Biochemist: Which surface does this nanobody cover on its target, the tail assembly chaperone from Rothia?

The target sequence is MTKKVAAEPVVDLPEFTELDGHDLLIAPWELKTGQRTRLAGRLNVIRQLSEKHGEDSLEAMDGIADLLDFVSEHYATDPGAWEDWARDKQLDALVTLVGAYMQASGKSQPSSNQR

The starting nanobody is QVQLVESGGGLVQAGGTLKLSCAASGSISGAFSLAWYRQAPGKQRELVASIILGILISYADSVKGRFTISKDNAENTLYLRMNSLKPEDTAVYYCKAVELGTSSKSSYWGQGTQVTVSS

The two are predicted to dock like this:
């Protein structure tokens, strides 16, 4: 039988709570409304840059770098521990962790869907 | 090295629906970005839809509300569902994946699949 593909964004990132570094960030289900709104704002800037310049442009990548700095400053429970941990990580690992974090921040229930 | 192969193109009447698939030879779950581009004859290749960081979805204005990008990590496949197709959507559609290394960026392109929308 034909396999169906979901029509809306099916984001199939690794489970946030299974990723190295997840415990260095404020639990995504504990984020306050302002914190979620600011995160969404940074995403929107990156989206606009990507639409204008290309998804892998220097401008979009600068937006991603700004997002990572923003996460370190405002979403890490201990920014020093975050920076110590991040120092020896590959960029794709950092991007994956942030992506999974953002996915989890759109949900209100701890671990029931994330496992 | 990731290989990308598009499929699902074809001839469809205006107002119709197509679903494009992009099968990858390697994992796409950690890709920095996944995107669909298109190129009509005599025009430059243009971005149609993208996923950045696995969650940031963007669409070109010309396709918003009609096209949906998605991925299935278990199938290792990127999709583009195209509804309400118009003759101006006629193009070769390309899949693109971008991976980031410690100090490098690698871009991978498929060979493309033709979509033709008849009026």
């Amino acid at each position: 039988m034909t396999k169906k593909v979901a029509a809306e964004p099916v984001v199939d990132l690794p489970e946030f709570t299974e990723l190295d570094g997840h415990d260095l960030l404020i639990a995504p289900w504990e984020l306050k409304t302002g914190q979620r709104t600011r995160l969404a704002g940074r995403l929107n800037v990156i989206r606009q840059l990507s639409e204008k310049h290309g998804e892998d442009s220097l401008e979009a990548m600068d937006g991603i770098a700004d997002l990572l700095d923003f996460v370190s400053e405002h979403y890490a429970t201990d920014p020093g521990a975050w920076e110590d941990w991040a120092r020896d990580k590959q960029l794709d690992a950092l991007v994956t962790l942030v992506g999974a974090y953002m996915q989890a921040s759109g949900k209100s229930q701890p671990s029931s869907n994330q496992r | 090295q990731v290989q990308l192969v598009e499929s699902g193109g074809g001839l469809v009447q205006a107002g119709g629906t197509l679903k494009l698939s992009c099968a990858a030879s390697g994992s796409i779950s950690g890709a920095f970005s996944l995107a669909w581009y298109r190129q009509a004859p005599g025009k430059q290749r243009e971005l149609v839809a993208s996923i950045i960081l696995g969650i940031l979805i963007s669409y070109a204005d010309s396709v918003k509300g009609r096209f949906t990008i998605s991925k299935d990590n278990a199938e290792n496949t990127l999709y583009l569902r195209m509804n309400s197709l118009k003759p101006e959507d006629t193009a070769v559609y390309y899949c693109k994946a971008v991976e980031l290394g410690t100090s490098s960026k690698s871009s991978y392109w498929g060979q493309g699949t033709q979509v033709t929308v008849s009026s």

Structural biologist: It covers a group of helices, an acidic loop and a stretch near the N-terminus. All structures and outcomes here come from computation, and none has been confirmed by experiment. Numbering runs sequentially along each chain, without an antibody scheme. Each trial is compared with the parent, the best design up to that point.

Biochemist: The first trial is A31I in the binder's CDR1, where alanine has no consistent target contact. What happens?

Structural biologist: It ranks worse, and the complex cannot be placed reliably. With no contact to lose, the cause is unclear.

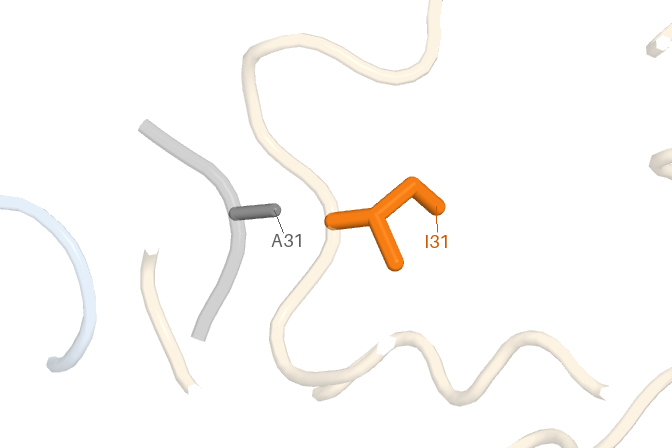
A31I, with no target residue near enough to draw; close-ups show old side chains in gray, new ones in orange and target residues in blue. Only one of the repeated predictions is pictured each time, with dashes for its possible hydrogen bonds; the description keeps to bonds found in a majority of the models.

Biochemist: What about I55R in CDR2? That isoleucine rests against target V11, L13 and M102.

Structural biologist: Predicted binding is weaker, with no dependable pose. A charged side chain probably suits those nonpolar neighbors poorly.

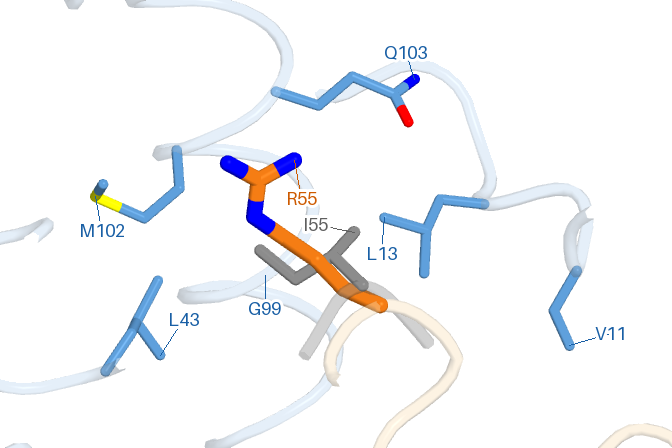
I55R with target V11, L13 and M102.

Biochemist: Next door, binder L56 lies against target L43 and I46. How does L56I fare?

Structural biologist: It is expected to enhance affinity and becomes the parent. Isoleucine keeps those contacts and adds target R47. Moving the branch point probably fits this helix better while preserving hydrophobic character.

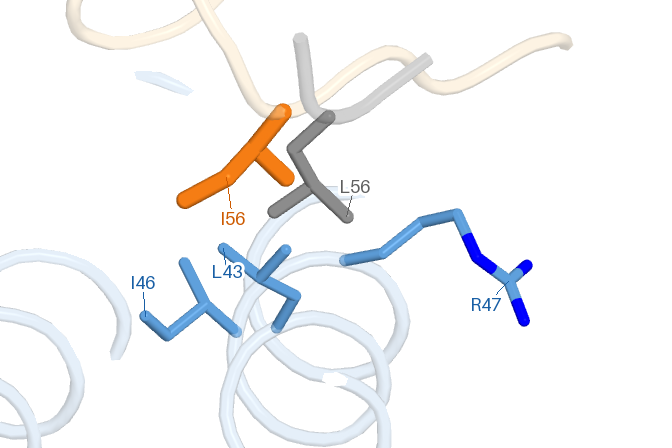
L56I with target L43, I46 and R47.

Biochemist: Now I52T, G54V and S58E, all in CDR2. I52 leans on target E55, G54 grazes target V11, and S58 meets target E51 and hydrogen-bonds to target S50.

Structural biologist: Together they give a large predicted loss. T52 and V54 make only glancing contacts. E58 hydrogen-bonds to the backbone of target E51 but brings negative charge near its side chain. Repulsion and thinner packing could both contribute.

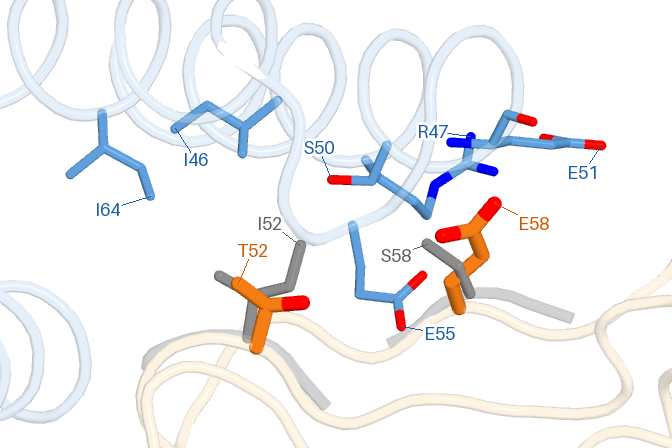
S58E and I52T with target R47, S50, E51 and E55.

Biochemist: And S50D, L53W and I55E in CDR2? In this parent, binder S50 touches target E55, L53 touches target I64 and V95, and I55 touches target L43.

Structural biologist: The combination ranks far worse and has no trustworthy pose. An acid beside target E55, another among nonpolar residues and a bulky tryptophan are all plausible causes.

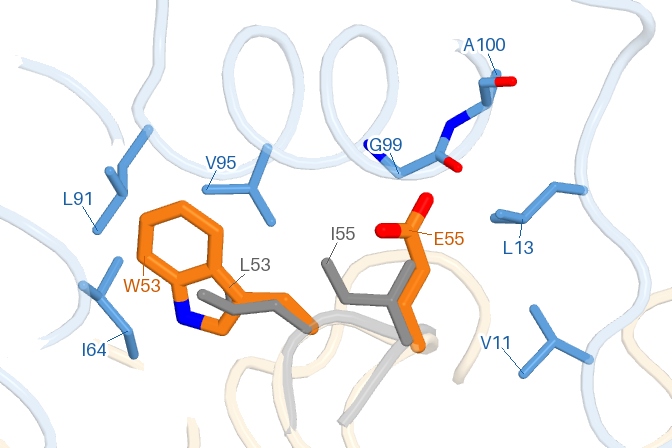
L53W and I55E, overlaid on the parent's pose, with target V11, I64 and V95.

Biochemist: Take G30N and F32Y in CDR1 with I55V. G30 brushes target D92, F32 sits against target D56, M61 and I64, and I55 against target L43.

Structural biologist: This is a predicted gain, and all three carry forward. N30 and Y32 keep the same partners, while V55 moves to target V95. Binder L53 picks up target L91, and binder I56 trades target R47 for I64. The nonpolar contacts may fit better, but no single mutation can take the credit.

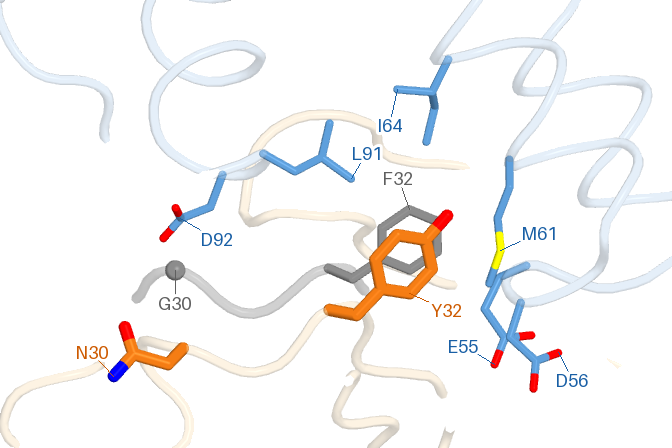
F32Y and G30N with target D56, M61, I64 and D92.

Biochemist: Binder N30 only skims target D92. What does N30H do?

Structural biologist: It is computed to be unfavorable. Histidine hardly reaches D92 either, and binder I56 loses target I64, so the effect may be indirect.

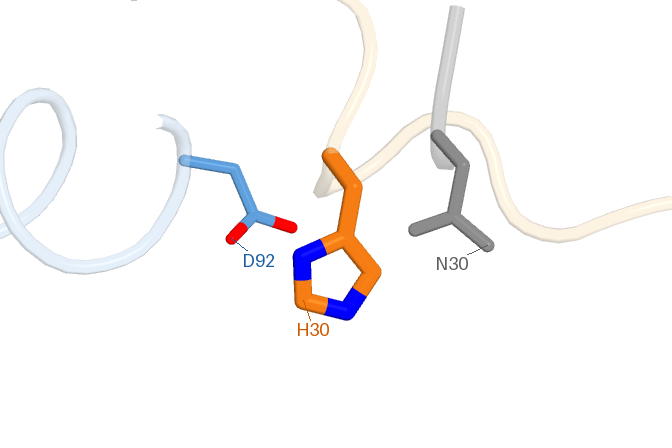
N30H with target D92.

Biochemist: How about L53K? The binder's leucine nestles among target I64, L91, D92 and V95.

Structural biologist: Predicted binding is much weaker. Lysine forms a salt bridge with D92 but leaves the other partners. The charge pair apparently cannot repay the cost of fitting a long, charged side chain here.

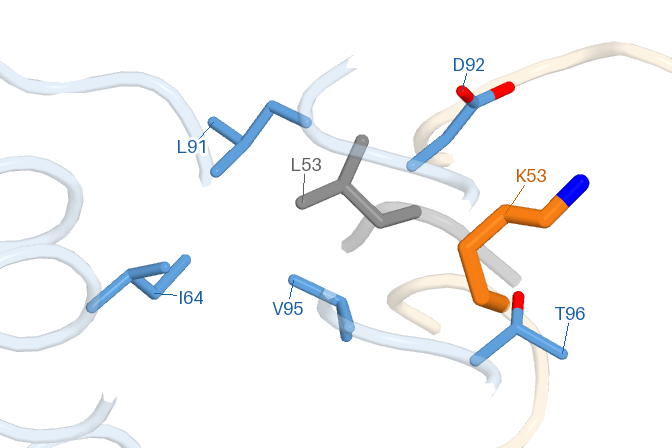
L53K with target I64, L91, D92 and V95.

Biochemist: Consider Y32M, I52R and Y59H. Binder Y32 covers target D56, M61 and I64, I52 meets target E55, and Y59, in CDR2, lightly touches target E51.

Structural biologist: They are expected to reduce affinity sharply, and no reliable pose emerges. Arginine could pair with E55 in principle but may be too long for the space; the other mutations could equally be responsible.

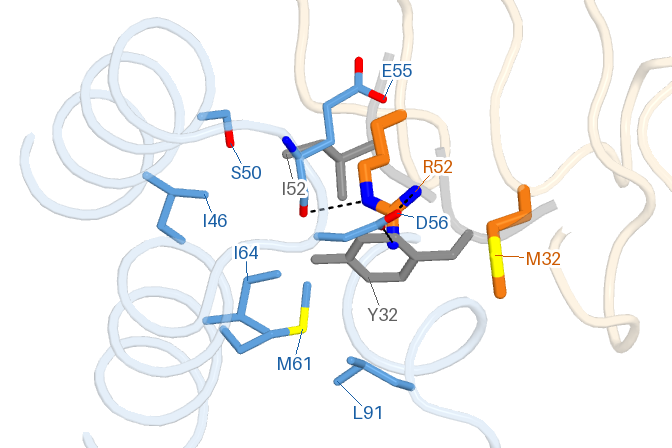
I52R and Y32M with target E55, D56, M61 and I64.

Biochemist: In CDR3, what about K96T, L100G and S107T? K96 forms salt bridges with target E55 and D56, L100 contacts target M61, and S107 grazes target D56.

Structural biologist: That design ranks far worse, and its placement is uncertain. Removing the positive charge facing the acidic loop is a likely cost, as is losing the leucine's packing.

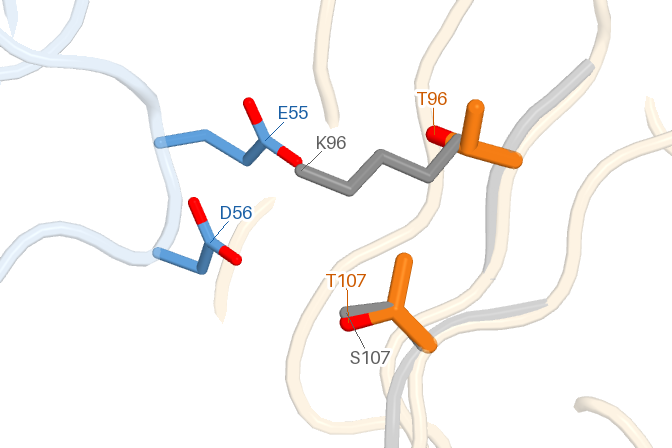
K96T and S107T, overlaid on the parent's pose, with target E55 and D56.

Biochemist: Then V55G, with V98F and S103G in CDR3? V55 rests on target V95, V98 on target D56, and S103 has no regular partner.

Structural biologist: The predicted loss is large, and the binder shifts. F98 adds target M61, but G55 only brushes target V11, G103 remains free, and binder K105 loses its salt bridge to target D56. Those losses may outweigh the added contact.

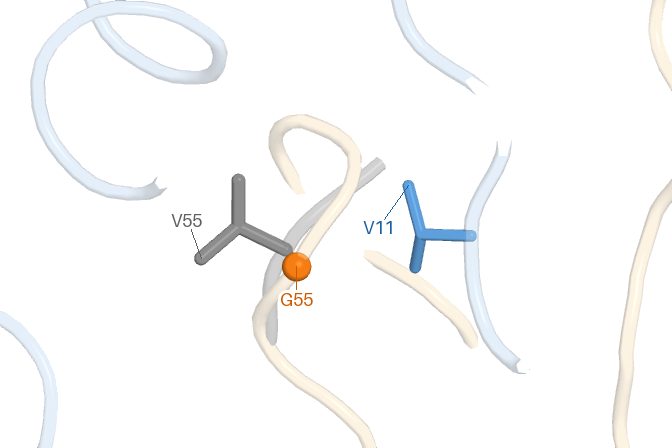
V55G with target V11, the parent overlaid on the new pose.

Biochemist: What about K105S alone? Besides that salt bridge, this CDR3 lysine hydrogen-bonds to the backbone of target D56.

Structural biologist: It is computed to be strongly unfavorable. Serine finds no lasting contact, and the pose moves. As a single mutation, it suggests that lysine's reach and charge help anchor the binder to the acidic loop.

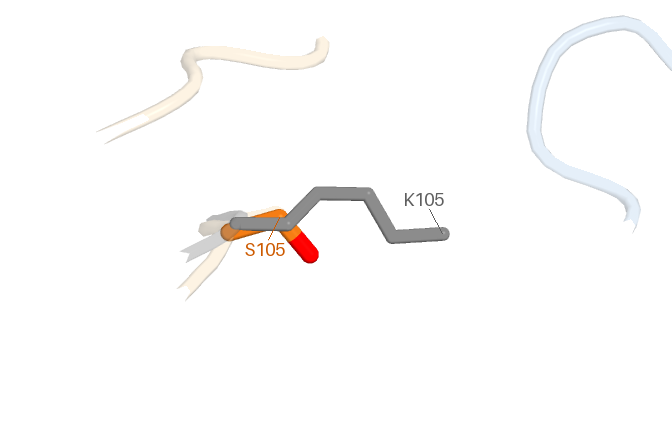
K105S, the parent overlaid on the new pose, with no target residue near enough to draw.

Biochemist: Now I51L and I52F in CDR2, plus K96V. I51 touches target V11, I52 touches target E55, and K96 pairs with target E55 and D56.

Structural biologist: Predicted binding is far weaker, without a credible pose. Valine cannot replace the salt bridges, and phenylalanine may crowd E55, though their effects cannot be separated.

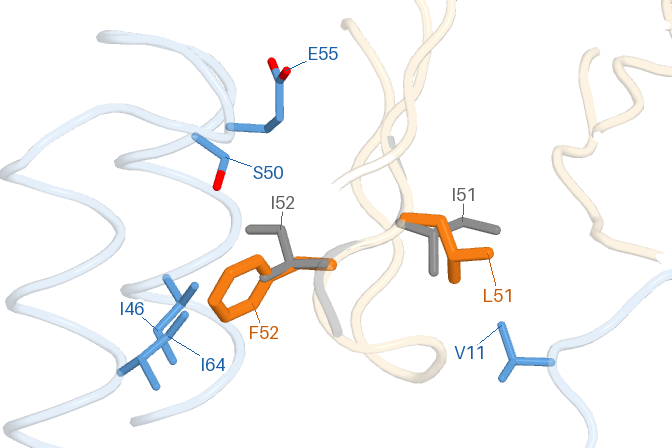
I52F and I51L, overlaid on the parent's pose, with target V11 and E55.

Biochemist: How do Y32Q, L53Y and I57Q fare? Y32 contacts target D56, M61 and I64, and L53 contacts target I64, L91, D92 and V95. I57, in CDR2, lies on target V11 and makes a backbone hydrogen bond to target R47.

Structural biologist: They rank much worse, leaving the pose unresolved. Tyrosine may be too large at 53, and glutamine may be a poor partner for V11.

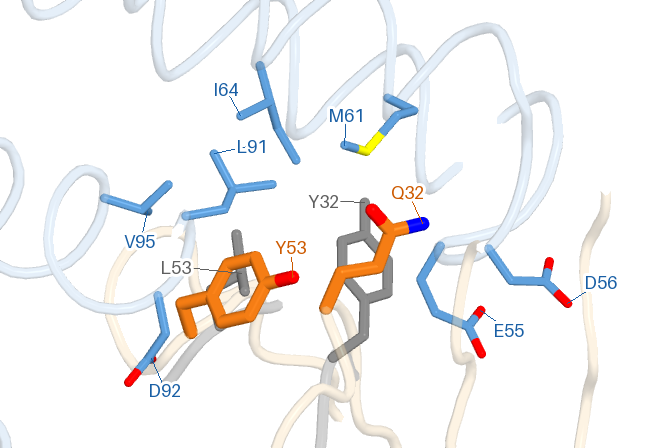
L53Y and Y32Q with target M61, I64, L91 and V95.

Biochemist: And Y59E, where the binder's tyrosine just reaches target E51?

Structural biologist: It is expected to reduce affinity. The contact remains marginal and explains little, although adding an acid near E51 could be repulsive.

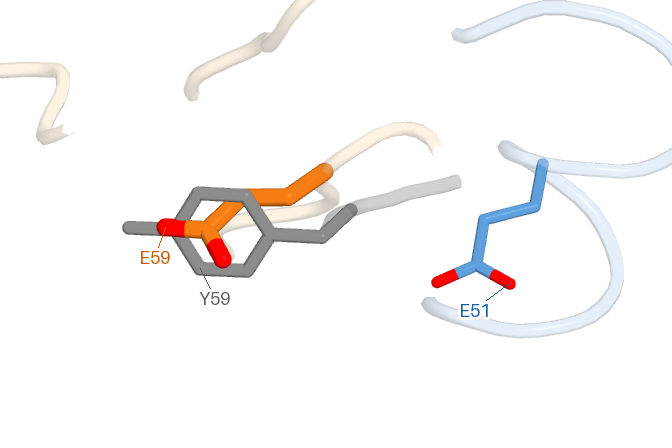
Y59E with target E51.

Biochemist: Next are Y32W, A35R and G54I. Y32 lies over target D56, M61 and I64, A35 in CDR1 touches target E55, and G54 skims target V11 and L13.

Structural biologist: They bring a large predicted loss. W32 contacts target M61, I64 and L91, R35 forms a salt bridge with target E55, and I54 meets target L13, V95 and T96. But the binder shifts, and its framework Y37 loses a hydrogen bond to E55. The added bulk probably disrupts the existing fit.

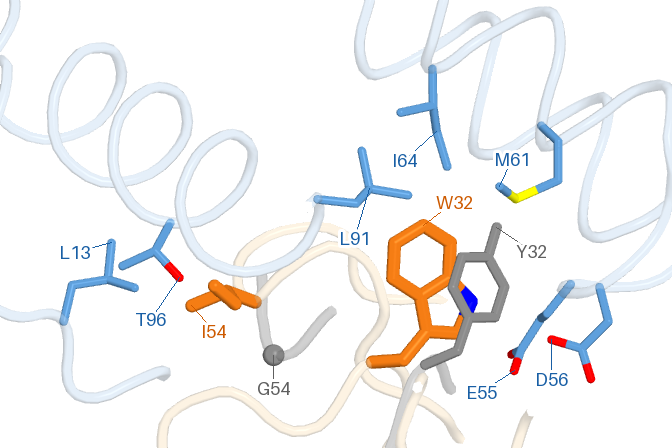
Y32W and G54I with target L13, M61, I64, L91 and T96.

Biochemist: What of L53Y, G54W and I56W? L53 sits among target I64, L91, D92 and V95, G54 grazes target V11 and L13, and I56 contacts target L43, I46, I64 and V95.

Structural biologist: The set is computed to be highly unfavorable and yields no convincing pose. So many large rings probably overfill the space between CDR2 and the helices.

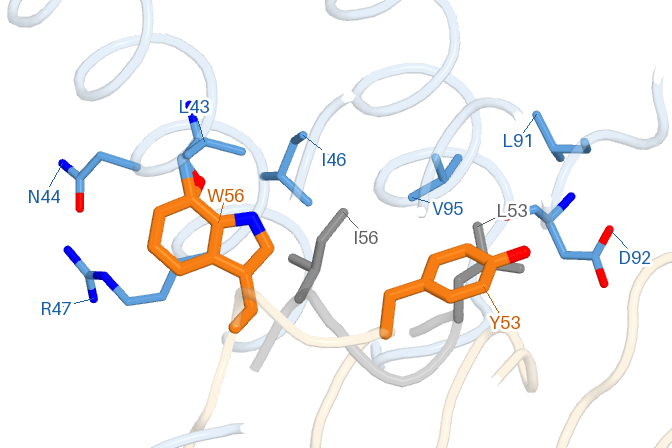
I56W and L53Y with target L43, I46, L91 and V95.

Biochemist: And Y32H, L53S and T102R? Y32 meets target D56, M61 and I64, L53 meets target I64, L91, D92 and V95, and T102 in CDR3 has no stable contact.

Structural biologist: Predicted binding is stronger, making this the parent. H32 and S53 both hydrogen-bond to target D92. S53 also keeps target V95 and makes a backbone hydrogen bond to target T96, while binder I56 regains target R47. R102 has no steady partner. Compact polar groups around D92 plausibly compensate for lost hydrophobic packing, though no mutation is tested alone.

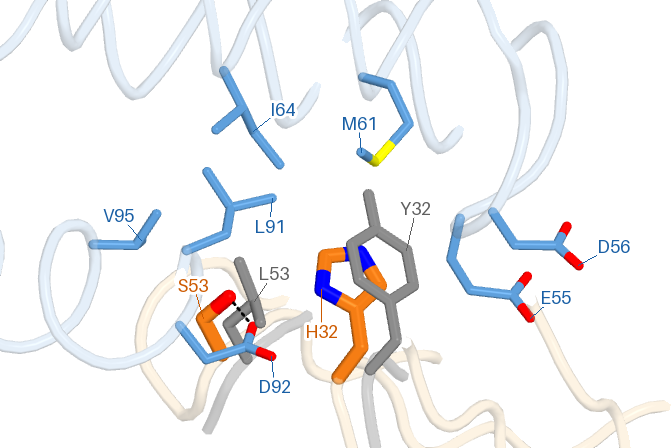
L53S and Y32H with target I64, D92 and V95.

Biochemist: What about S33N in CDR1, with S50L and S58T? S33 brushes target E55 and D56, binder S50 touches target E55, and S58 contacts target E51 and hydrogen-bonds to the backbone of target R47.

Structural biologist: It ranks far worse, with no secure pose. Each replacement is larger than serine, so crowding is a reasonable guess.

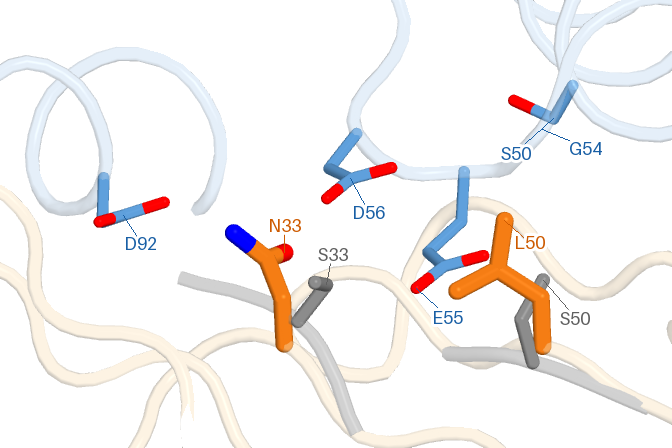
S33N and S50L, overlaid on the parent's pose, with target E55 and D56.

Biochemist: Which design is best overall?

Structural biologist: The one carrying G30N, Y32H, L53S, I55V, L56I and T102R, with position 32 having started as phenylalanine. It ranks far better than the start, and its interface is predicted with confidence.

Its sequence is QVQLVESGGGLVQAGGTLKLSCAASGSISNAHSLAWYRQAPGKQRELVASIISGVIISYADSVKGRFTISKDNAENTLYLRMNSLKPEDTAVYYCKAVELGRSSKSSYWGQGTQVTVSS

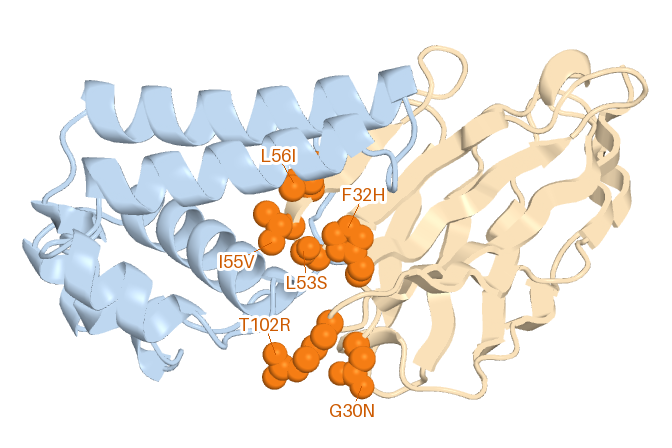
The final complex, with the target pale blue, the binder pale orange and side chains that differ from the start as orange spheres.

Biochemist: So what does this target want from a binder?

Structural biologist: The predictions favor positive charge facing target E55 and D56, supplied by binder K96 and K105, with binder Y37 hydrogen-bonding to E55. They favor modest, branched hydrophobic side chains in CDR2: I56 against target L43, I46 and R47, V55 against target V95 and G99, and I57 against target V11. At target D92, they favor compact hydrogen-bonding partners, H32 and S53, though that evidence comes from a combined change.

They disfavor removing binder K105, putting arginine at 55 or lysine at 53, and adding acids near target E51. Less certainly, since these mutations come in groups, they argue against large aromatics at binder positions 52 to 56 and against enlarging the small residues around target E55. A new salt bridge appears to offer little when it displaces the fit around it.